Designing a nanobody against BlpT

This site on the bacterial protein BlpT posed a mixed chemical problem. Leucines and aromatic rings lay among charged and polar side chains, spread over helices and a short loop. A binder had to cover the nonpolar surface while offering partners to any polar groups it cut off from water.

Target sequence: MTDTDPIKRAHTLITDLNKAYQACKQASADDVRFQEQLNSILGFLAKAETVDNRFLIELEKFYQISSLLMGLSALDPDAPTRAAWRAYDRFHFDQVKTKLILNENQRAN

Starting nanobody: QLQLVESGGGLVQAGGSMRLSCAASRNIILILMGWHRQAPGKQRELVAKILLGLIFYADSVKGRFTISRDNTKNTVYLQMNSLKVEDTAVYYCAAHVLHVIDDYWGQGTQVTVSS

Predicted starting complex, target first:
């Protein structure tokens, strides 16, 4: 096991985020939607085997919806949840965003 | 730093329409933009927010308000239709820059809906 396995790293970070979120989770519609996003991406990551286009796109979808829910937010997460989100955010930028940018720049050829 | 300047508020009759604008001092493509409002004596509440193509509305405004953006003008809009007296508030433009902690707020624009 290495720290450079993006699948395992994403799974760990989002698991940590989910665990922290359980302590401050409320019953709002935003909370329900965020929990659905967490459950969905964790289910995807449990079955993922390669860092391919599907992997990058699924993490980007999770990131955009979660960023919408977390920012300017009625969720108002506690400090541990914000810290876990920041850790995923750094990973996402470094390992997902940059690869999506490179793939868009690499057309056929 | 990000500066936000709201405009377009004022007095309107119930049932009427009004459009608010929020001009940003820099590119907003990767910025979560939103509108909040605060009525006298009440807590500030989220009205709508937009990130890329994703939009969220508070239940109280769904179907009546539309948030949109023009990235070439670095501007976010709130189109308010079928206005009610209870929509009377100061409306604030807000921004959350991805990968940065800070939120940014405008000074607010008053919307007054008369019966």
């Amino acid at each position: 096991m290495t720290d450079t396995d993006p699948i395992k790293r994403a799974h760990t970070l989002i698991t940590d985020l989910n665990k922290a979120y359980q302590a401050c989770k409320q019953a709002s519609a935003d909370d329900v939607r965020f929990q659905e996003q967490l459950n969905s991406i964790l289910g995807f990551l449990a079955k993922a085997e390669t860092v391919d286009n599907r992997f990058l796109i699924e993490l980007e979808k999770f990131y955009q919806i979660s960023s919408l829910l977390m920012g300017l937010s009625a969720l108002d997460p506690d400090a541990p949840t914000r810290a876990a989100w920041r850790a995923y955010d750094r990973f996402h930028f470094d390992q997902v965003k940059t690869k999506l940018i490179l793939n868009e720049n690499q057309r056929a050829n | 730093q990000l500066q936000l300047v709201e405009s377009g508020g004022g007095l309107v009759q119930a049932g009427g329409s009004m459009r608010l604008s929020c001009a940003a001092s820099r590119n907003i493509i990767l910025i979560l933009m939103g509108w909040h409002r605060q009525a006298p004596g009440k807590q500030r509440e989220l009205v709508a927010k937009i990130l890329l193509g994703l939009i969220f509305y508070a239940d109280s405004v769904k179907g009546r308000f539309t948030i949109s953006r023009d990235n070439t003008k670095n501007t976010v809009y709130l189109q308010m239709n079928s206005l009610k007296v209870e929509d009377t508030a100061v409306y604030y433009c807000a921004a959350h820059v991805l990968h940065v902690i800070d939120d940014y707020w405008g000074q607010g624009t008053q919307v007054t809906v008369s019966s």

Every structure and binding outcome described here was computed, not measured. Residues are numbered sequentially along each chain, without an antibody numbering scheme.

In the starting model, binder L32, H36, K49, A94, H96 and D103 gathered around target L68, G71 and L72, where a helix ran into the loop. The binder's CDR2 also met target Q64, I65, S67 and D30, while its CDR3 reached target Y63, D89 and F93. Each mutant was made from the best design so far, the current lead, and compared with it.

1. The L32→Y, H99→N double mutant was predicted to lose much of its affinity. In CDR1, L32 had rested against target L68, G71 and L72. In CDR3, H99 had hydrogen-bonded to target Y63 and D89 and touched F93. The mutant could not be placed reliably on the target, and the loss could not be assigned to either mutation alone.

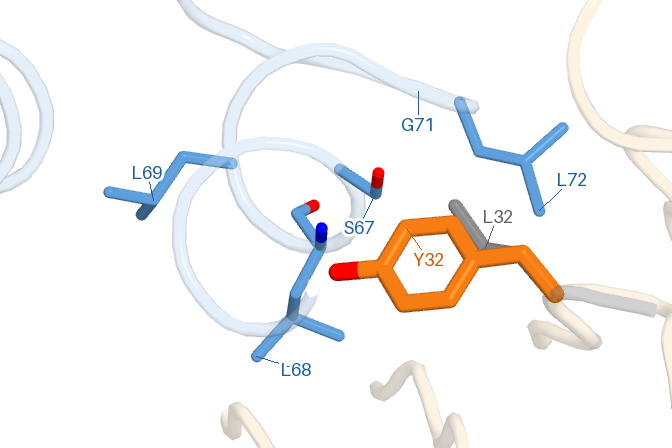
L32→Y overlaid on the earlier design's pose, with the old side chain in gray, the new one in orange and target S67, L68, L69, G71 and L72 in blue. These views use one predicted model apiece and draw its polar contacts as dashes; the text goes by what most predictions agree on, which may be fewer bonds.

2. For the binder carrying L98→T in CDR3, modelled association was strongly disfavored relative to the current lead. L98 had only grazed target Y63 and S67, yet the mutant had no dependable binding mode. Such light contacts did not explain the loss, although leucine may have helped shape CDR3.

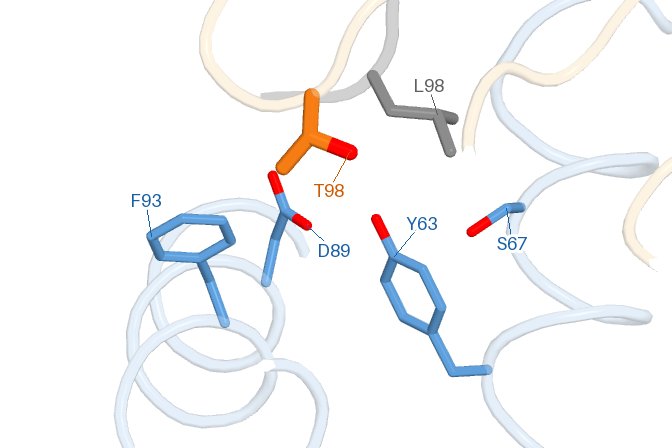
L98→T with target Y63, S67, D89 and F93.

3. With D103→F in CDR3, the binder plausibly bound far worse, judging by the prediction. D103 had lain against target L72, and no convincing complex formed after the mutation. A neighboring leucine might seem to invite a hydrophobic partner, but the ring may have been too bulky.

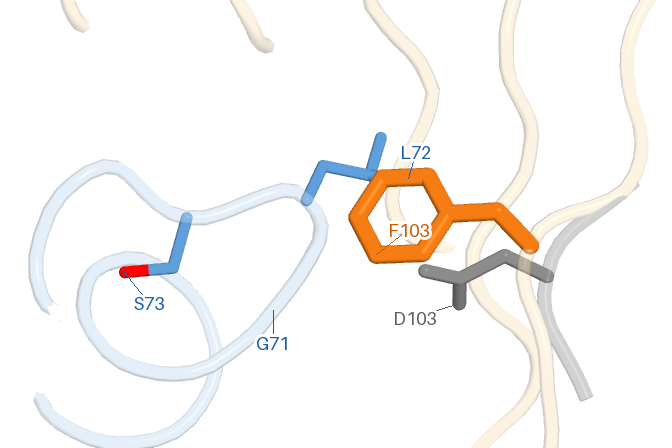
D103→F overlaid on the earlier design's pose, with target G71, L72 and S73.

4. With H99→V, affinity was expected to fall steeply. Valine's side chain could not reproduce histidine's hydrogen bonds to target Y63 and D89, and the binder's placement became uncertain. This single mutation suggested that H99 mattered in its own right.

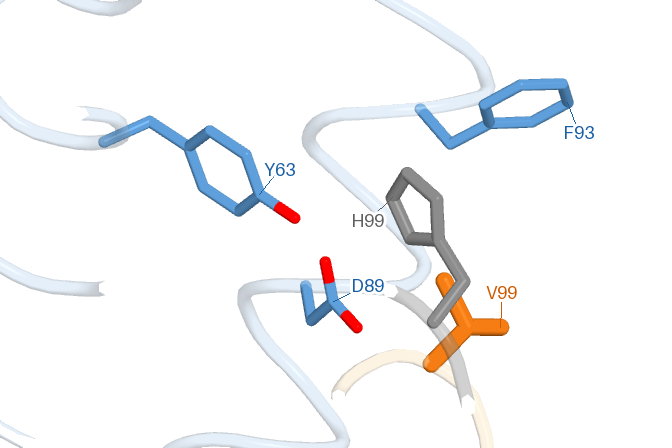
H99→V with target Y63, D89 and F93.

5. With L30→D in CDR1, the modelled binder appeared to outbind the current lead. Neither residue contacted the target consistently, and binder L51 lost its contact with target S67, so the contacts did not explain the gain. The mutation was carried forward.

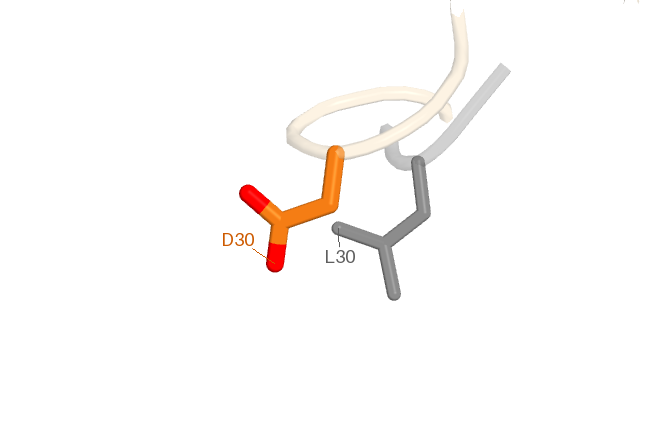
L30→D, with no target residue near enough to be drawn.

6. The H99→M mutant lost predicted affinity. In the new lead, H99 lay against target D89, R90 and F93, whereas methionine touched R86 and D89. Framework residue H36 of the binder also lost a hydrogen bond to the backbone of target L72. A flexible chain seemed a poor substitute for a ring beside target F93.

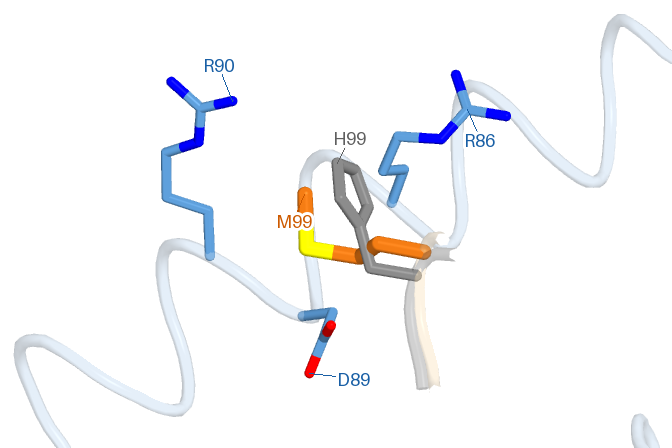
H99→M with target R86, D89 and R90, the old binder overlaid on the new pose.

7. For the binder carrying K49→L in CDR2, computed association was heavily disfavored. Lysine had hydrogen-bonded to the backbone of target L68 and G71, and the mutant found no reliable position. Carbonyls at the end of a helix often lack partners, which an ammonium group can supply and leucine cannot.

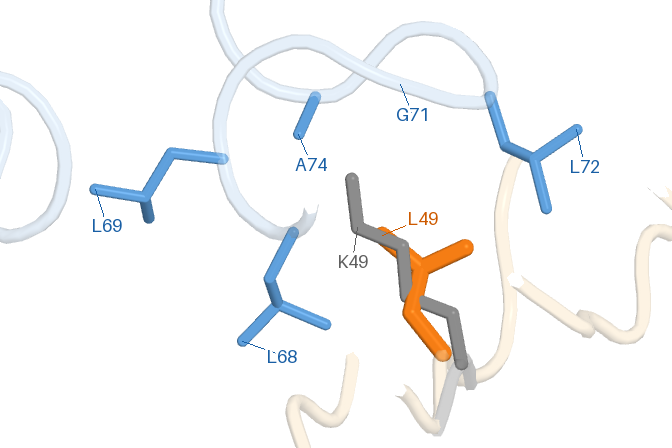
K49→L overlaid on the earlier design's pose, with target L68, L69, G71, L72 and A74.

8. With H99→G in place, the prediction pointed to far weaker binding. Glycine made a backbone hydrogen bond to target D89, and binder F56 gained contact with target L68. These apparently could not make up for the ring's lost packing against target D89, R90 and F93.

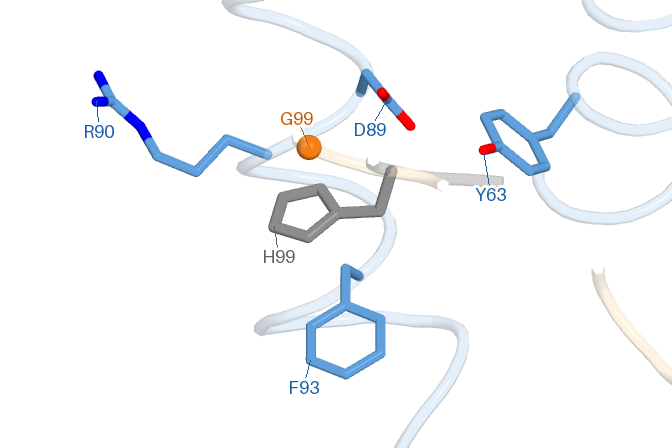
H99→G with target Y63, D89, R90 and F93.

9. With F56→Y in CDR2, affinity was expected to increase. Phenylalanine had simply leaned on target D30. Tyrosine kept that contact, added a hydrogen bond to the same residue and touched target L68. Its hydroxyl probably suited the carboxylate while its ring covered nonpolar surface. This mutant became the current lead.

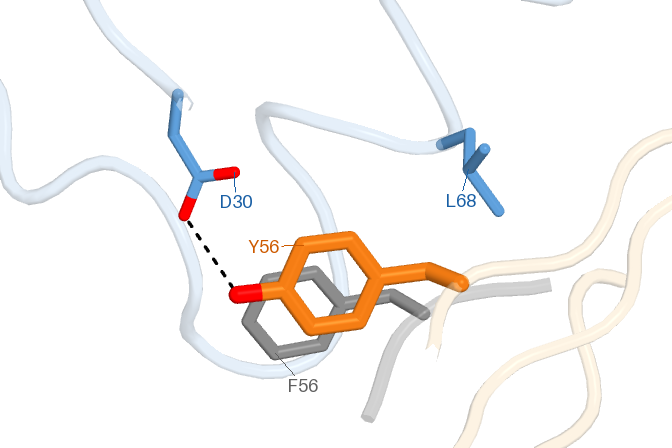
F56→Y with target D30 and L68.

10. With V100→G in CDR3, the binder was predicted to outbind the current lead. Valine had made no lasting contact, but the glycine backbone hydrogen-bonded to target R86. Next door, binder H99 left target R90 and settled against Y63, bonding to it through both backbone and side chain. Glycine's flexibility may have let the loop seat better, and the mutation was kept.

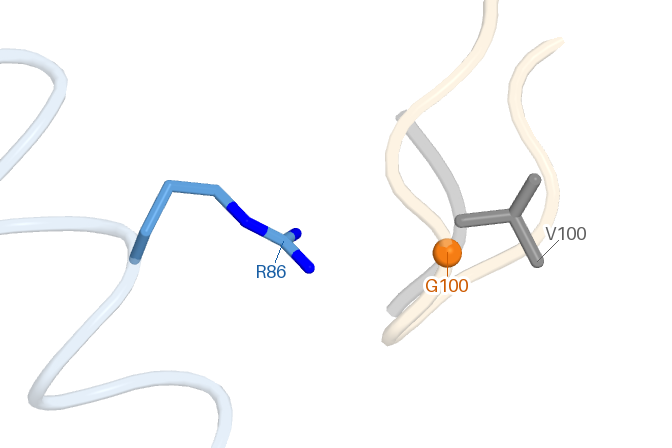
V100→G with target R86.

11. The L98→A mutant suffered a large loss of predicted affinity. L98 now packed against target Y63, while alanine only brushed Y63 and D89. Binder H99 also lost its packing and hydrogen bonds with target Y63, suggesting that leucine helped hold its neighbor in place.

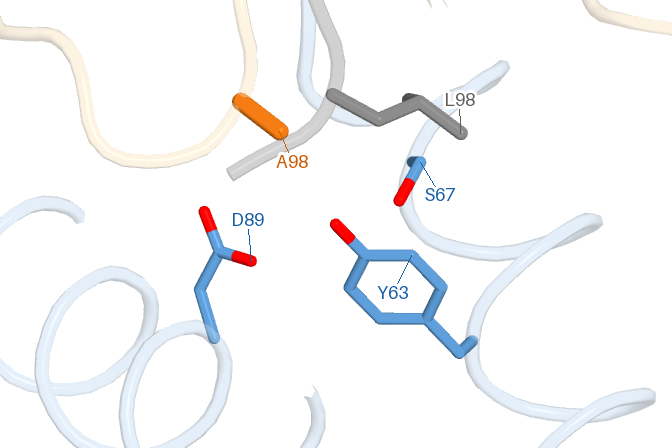
L98→A with target Y63, S67 and D89.

12. For the binder carrying H99→G, now alongside Y56 and G100, modelled association was disfavored relative to the current lead. Histidine had engaged target Y63, D89, H92 and F93, but glycine kept only the backbone hydrogen bond to Y63. Binder G100 also lost its bond to target R86. The penalty was milder than in mutant 8, but the side chain still seemed important.

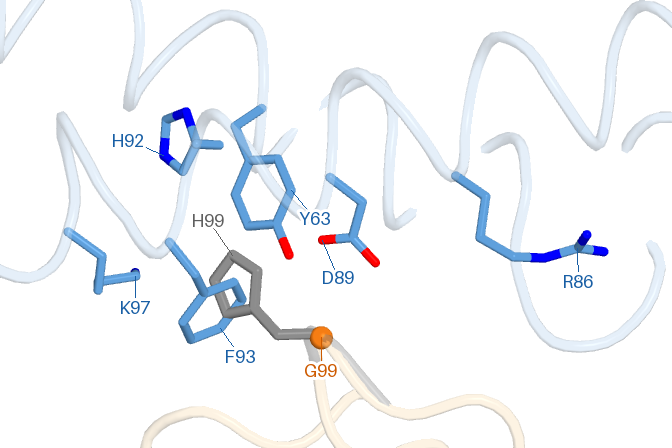
H99→G with target Y63, R86, D89, H92, F93 and K97.

13. With K49→R in place, the modelled binder plausibly bound worse. Lysine had hydrogen-bonded to the backbone of target L68, G71 and S73 and touched L72. Arginine kept only the bond to L68, while lying against L68 and A74. Positive charge was apparently not enough, perhaps because the broad guanidinium group fitted this turn less well.

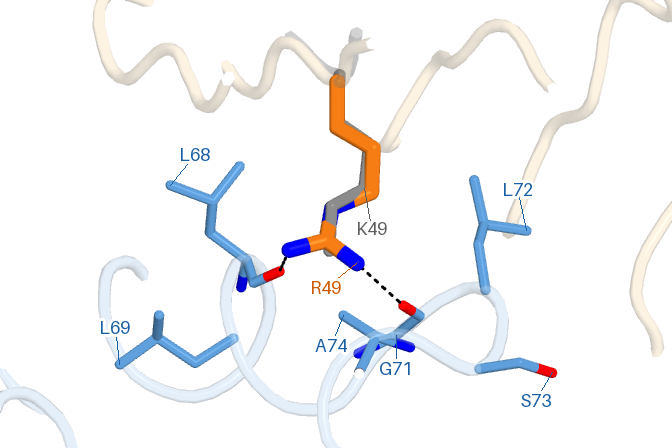
K49→R with target L68, L69, G71, L72, S73 and A74.

14. With Y56→H, affinity was expected to stay about the same. Histidine preserved the hydrogen bond to target D30 and the packing against D30 and L68, though contact with target A74 and the bond from binder G100 to target R86 disappeared. Either hydrogen-bonding ring seemed to serve, and the lead retained tyrosine.

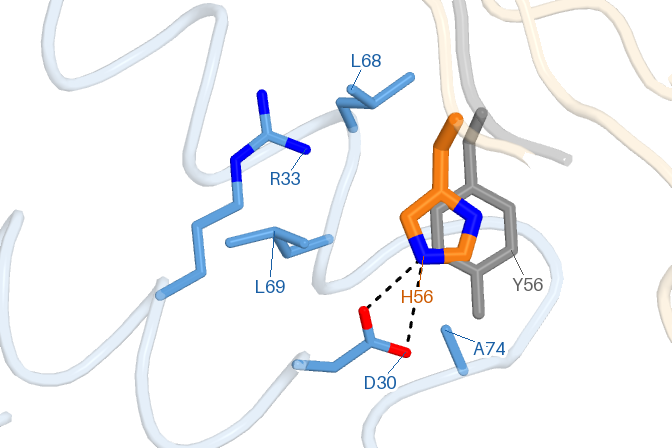
Y56→H with target D30, R33, L68, L69 and A74.

15. With L52→N and I55→L in CDR2, the binder appeared in the prediction to outbind the current lead. N52 replaced leucine's packing against target Q64 with a hydrogen bond, while position 55 only skimmed target L68 before and after. Binder D30 also gained a salt bridge to target K97. Pairing amide with amide was a plausible benefit, but neither mutation was tested alone. Both were carried forward.

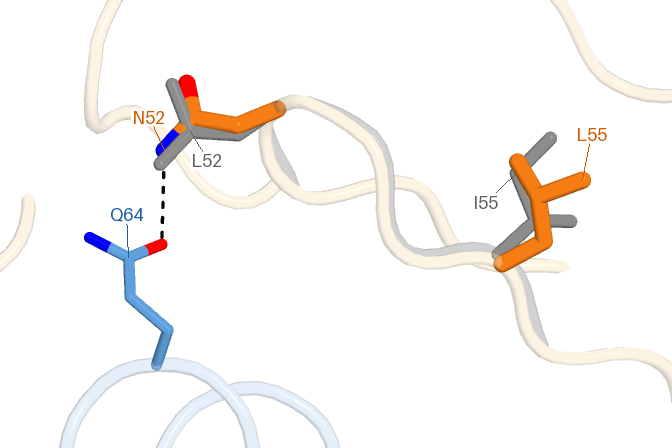
L52→N and I55→L with target Q64.

16. The L32→V, G100→D double mutant lost computed affinity. The shorter valine still touched target L68 and L72 but no longer reached G71, and D100 lacked glycine's backbone bond to target R86. Binder H99 lost its hold on target Y63. New contacts from binder L51, H96 and L98 to target L68, G71 and S67, respectively, apparently did not compensate. Either mutation, or both, could have been responsible.

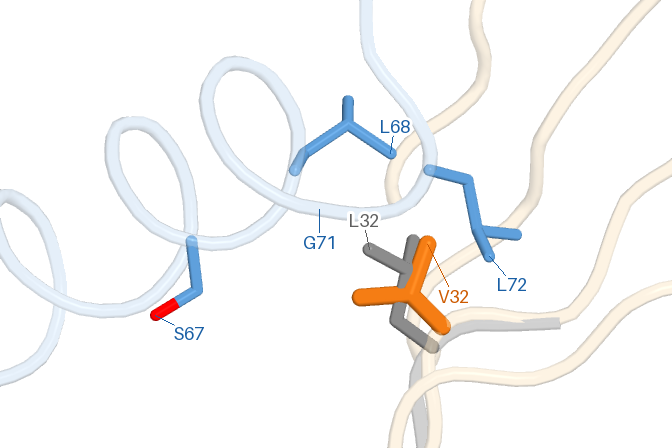
L32→V with target S67, L68, G71 and L72.

17. For the binder carrying L98→W, predicted association was strongly disfavored. Tryptophan traded leucine's contact with target Y63 for S67, M70, G71 and W85. Meanwhile, binder H99 lost its hydrogen bonds to target Y63, and binder L46 parted from target A74. The large ring found new surface, but probably displaced the arrangement around it.

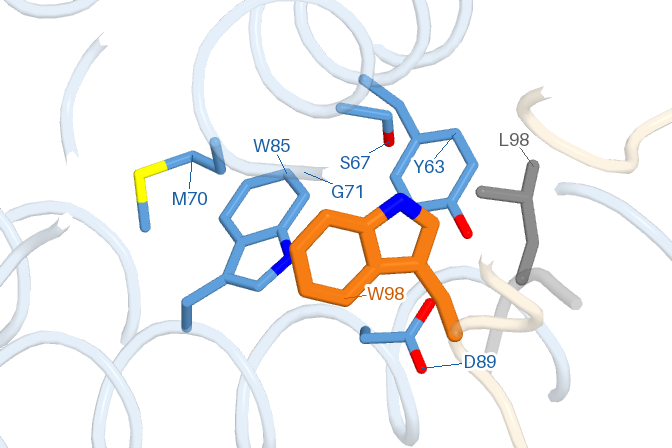
L98→W with target Y63, S67, M70, G71, W85 and D89, the old binder overlaid on the new pose.

The best design was mutant 15, which combined L30→D, L52→N, I55→L, F56→Y and V100→G. It was predicted to bind far better than the starting nanobody, and its interface was modelled with confidence.

Final sequence: QLQLVESGGGLVQAGGSMRLSCAASRNIIDILMGWHRQAPGKQRELVAKILNGLLYYADSVKGRFTISRDNTKNTVYLQMNSLKVEDTAVYYCAAHVLHGIDDYWGQGTQVTVSS

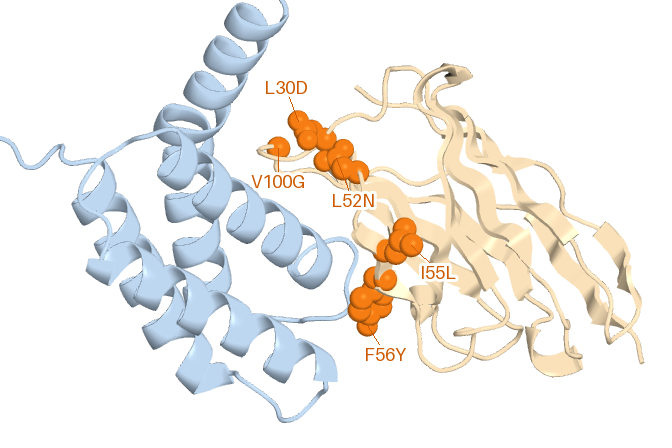
The whole final complex, with the target in pale blue, the binder in pale orange and the side chains that differ from the start as orange spheres.

Around the target's L68 to A74 stretch, the predictions favored nonpolar cover combined with hydrogen bonds to the backbone. Binder L32, H36, A94, H96 and D103 surrounded target L72, while lysine at binder position 49 bonded to the turn. Nearby, position 56 did best with a ring able to hydrogen-bond to target D30, either tyrosine or histidine.

Against target Y63, R86, D89 and F93, the predictions favored a CDR3 with a medium-sized leucine at 98, a histidine that both packed and hydrogen-bonded at 99, and a flexible glycine at 100. They also favored designs with polar binder residues D30 and N52 near target Q64 and K97, although the first gain was unexplained when it arose and the second came within a pair of mutations.

The changes to avoid, by these predictions, were replacing binder K49, even with arginine, or H99, shrinking or enlarging L98, and placing phenylalanine at 103. New contacts seemed to be of little use when they came at the cost of those made by binder K49 and H99.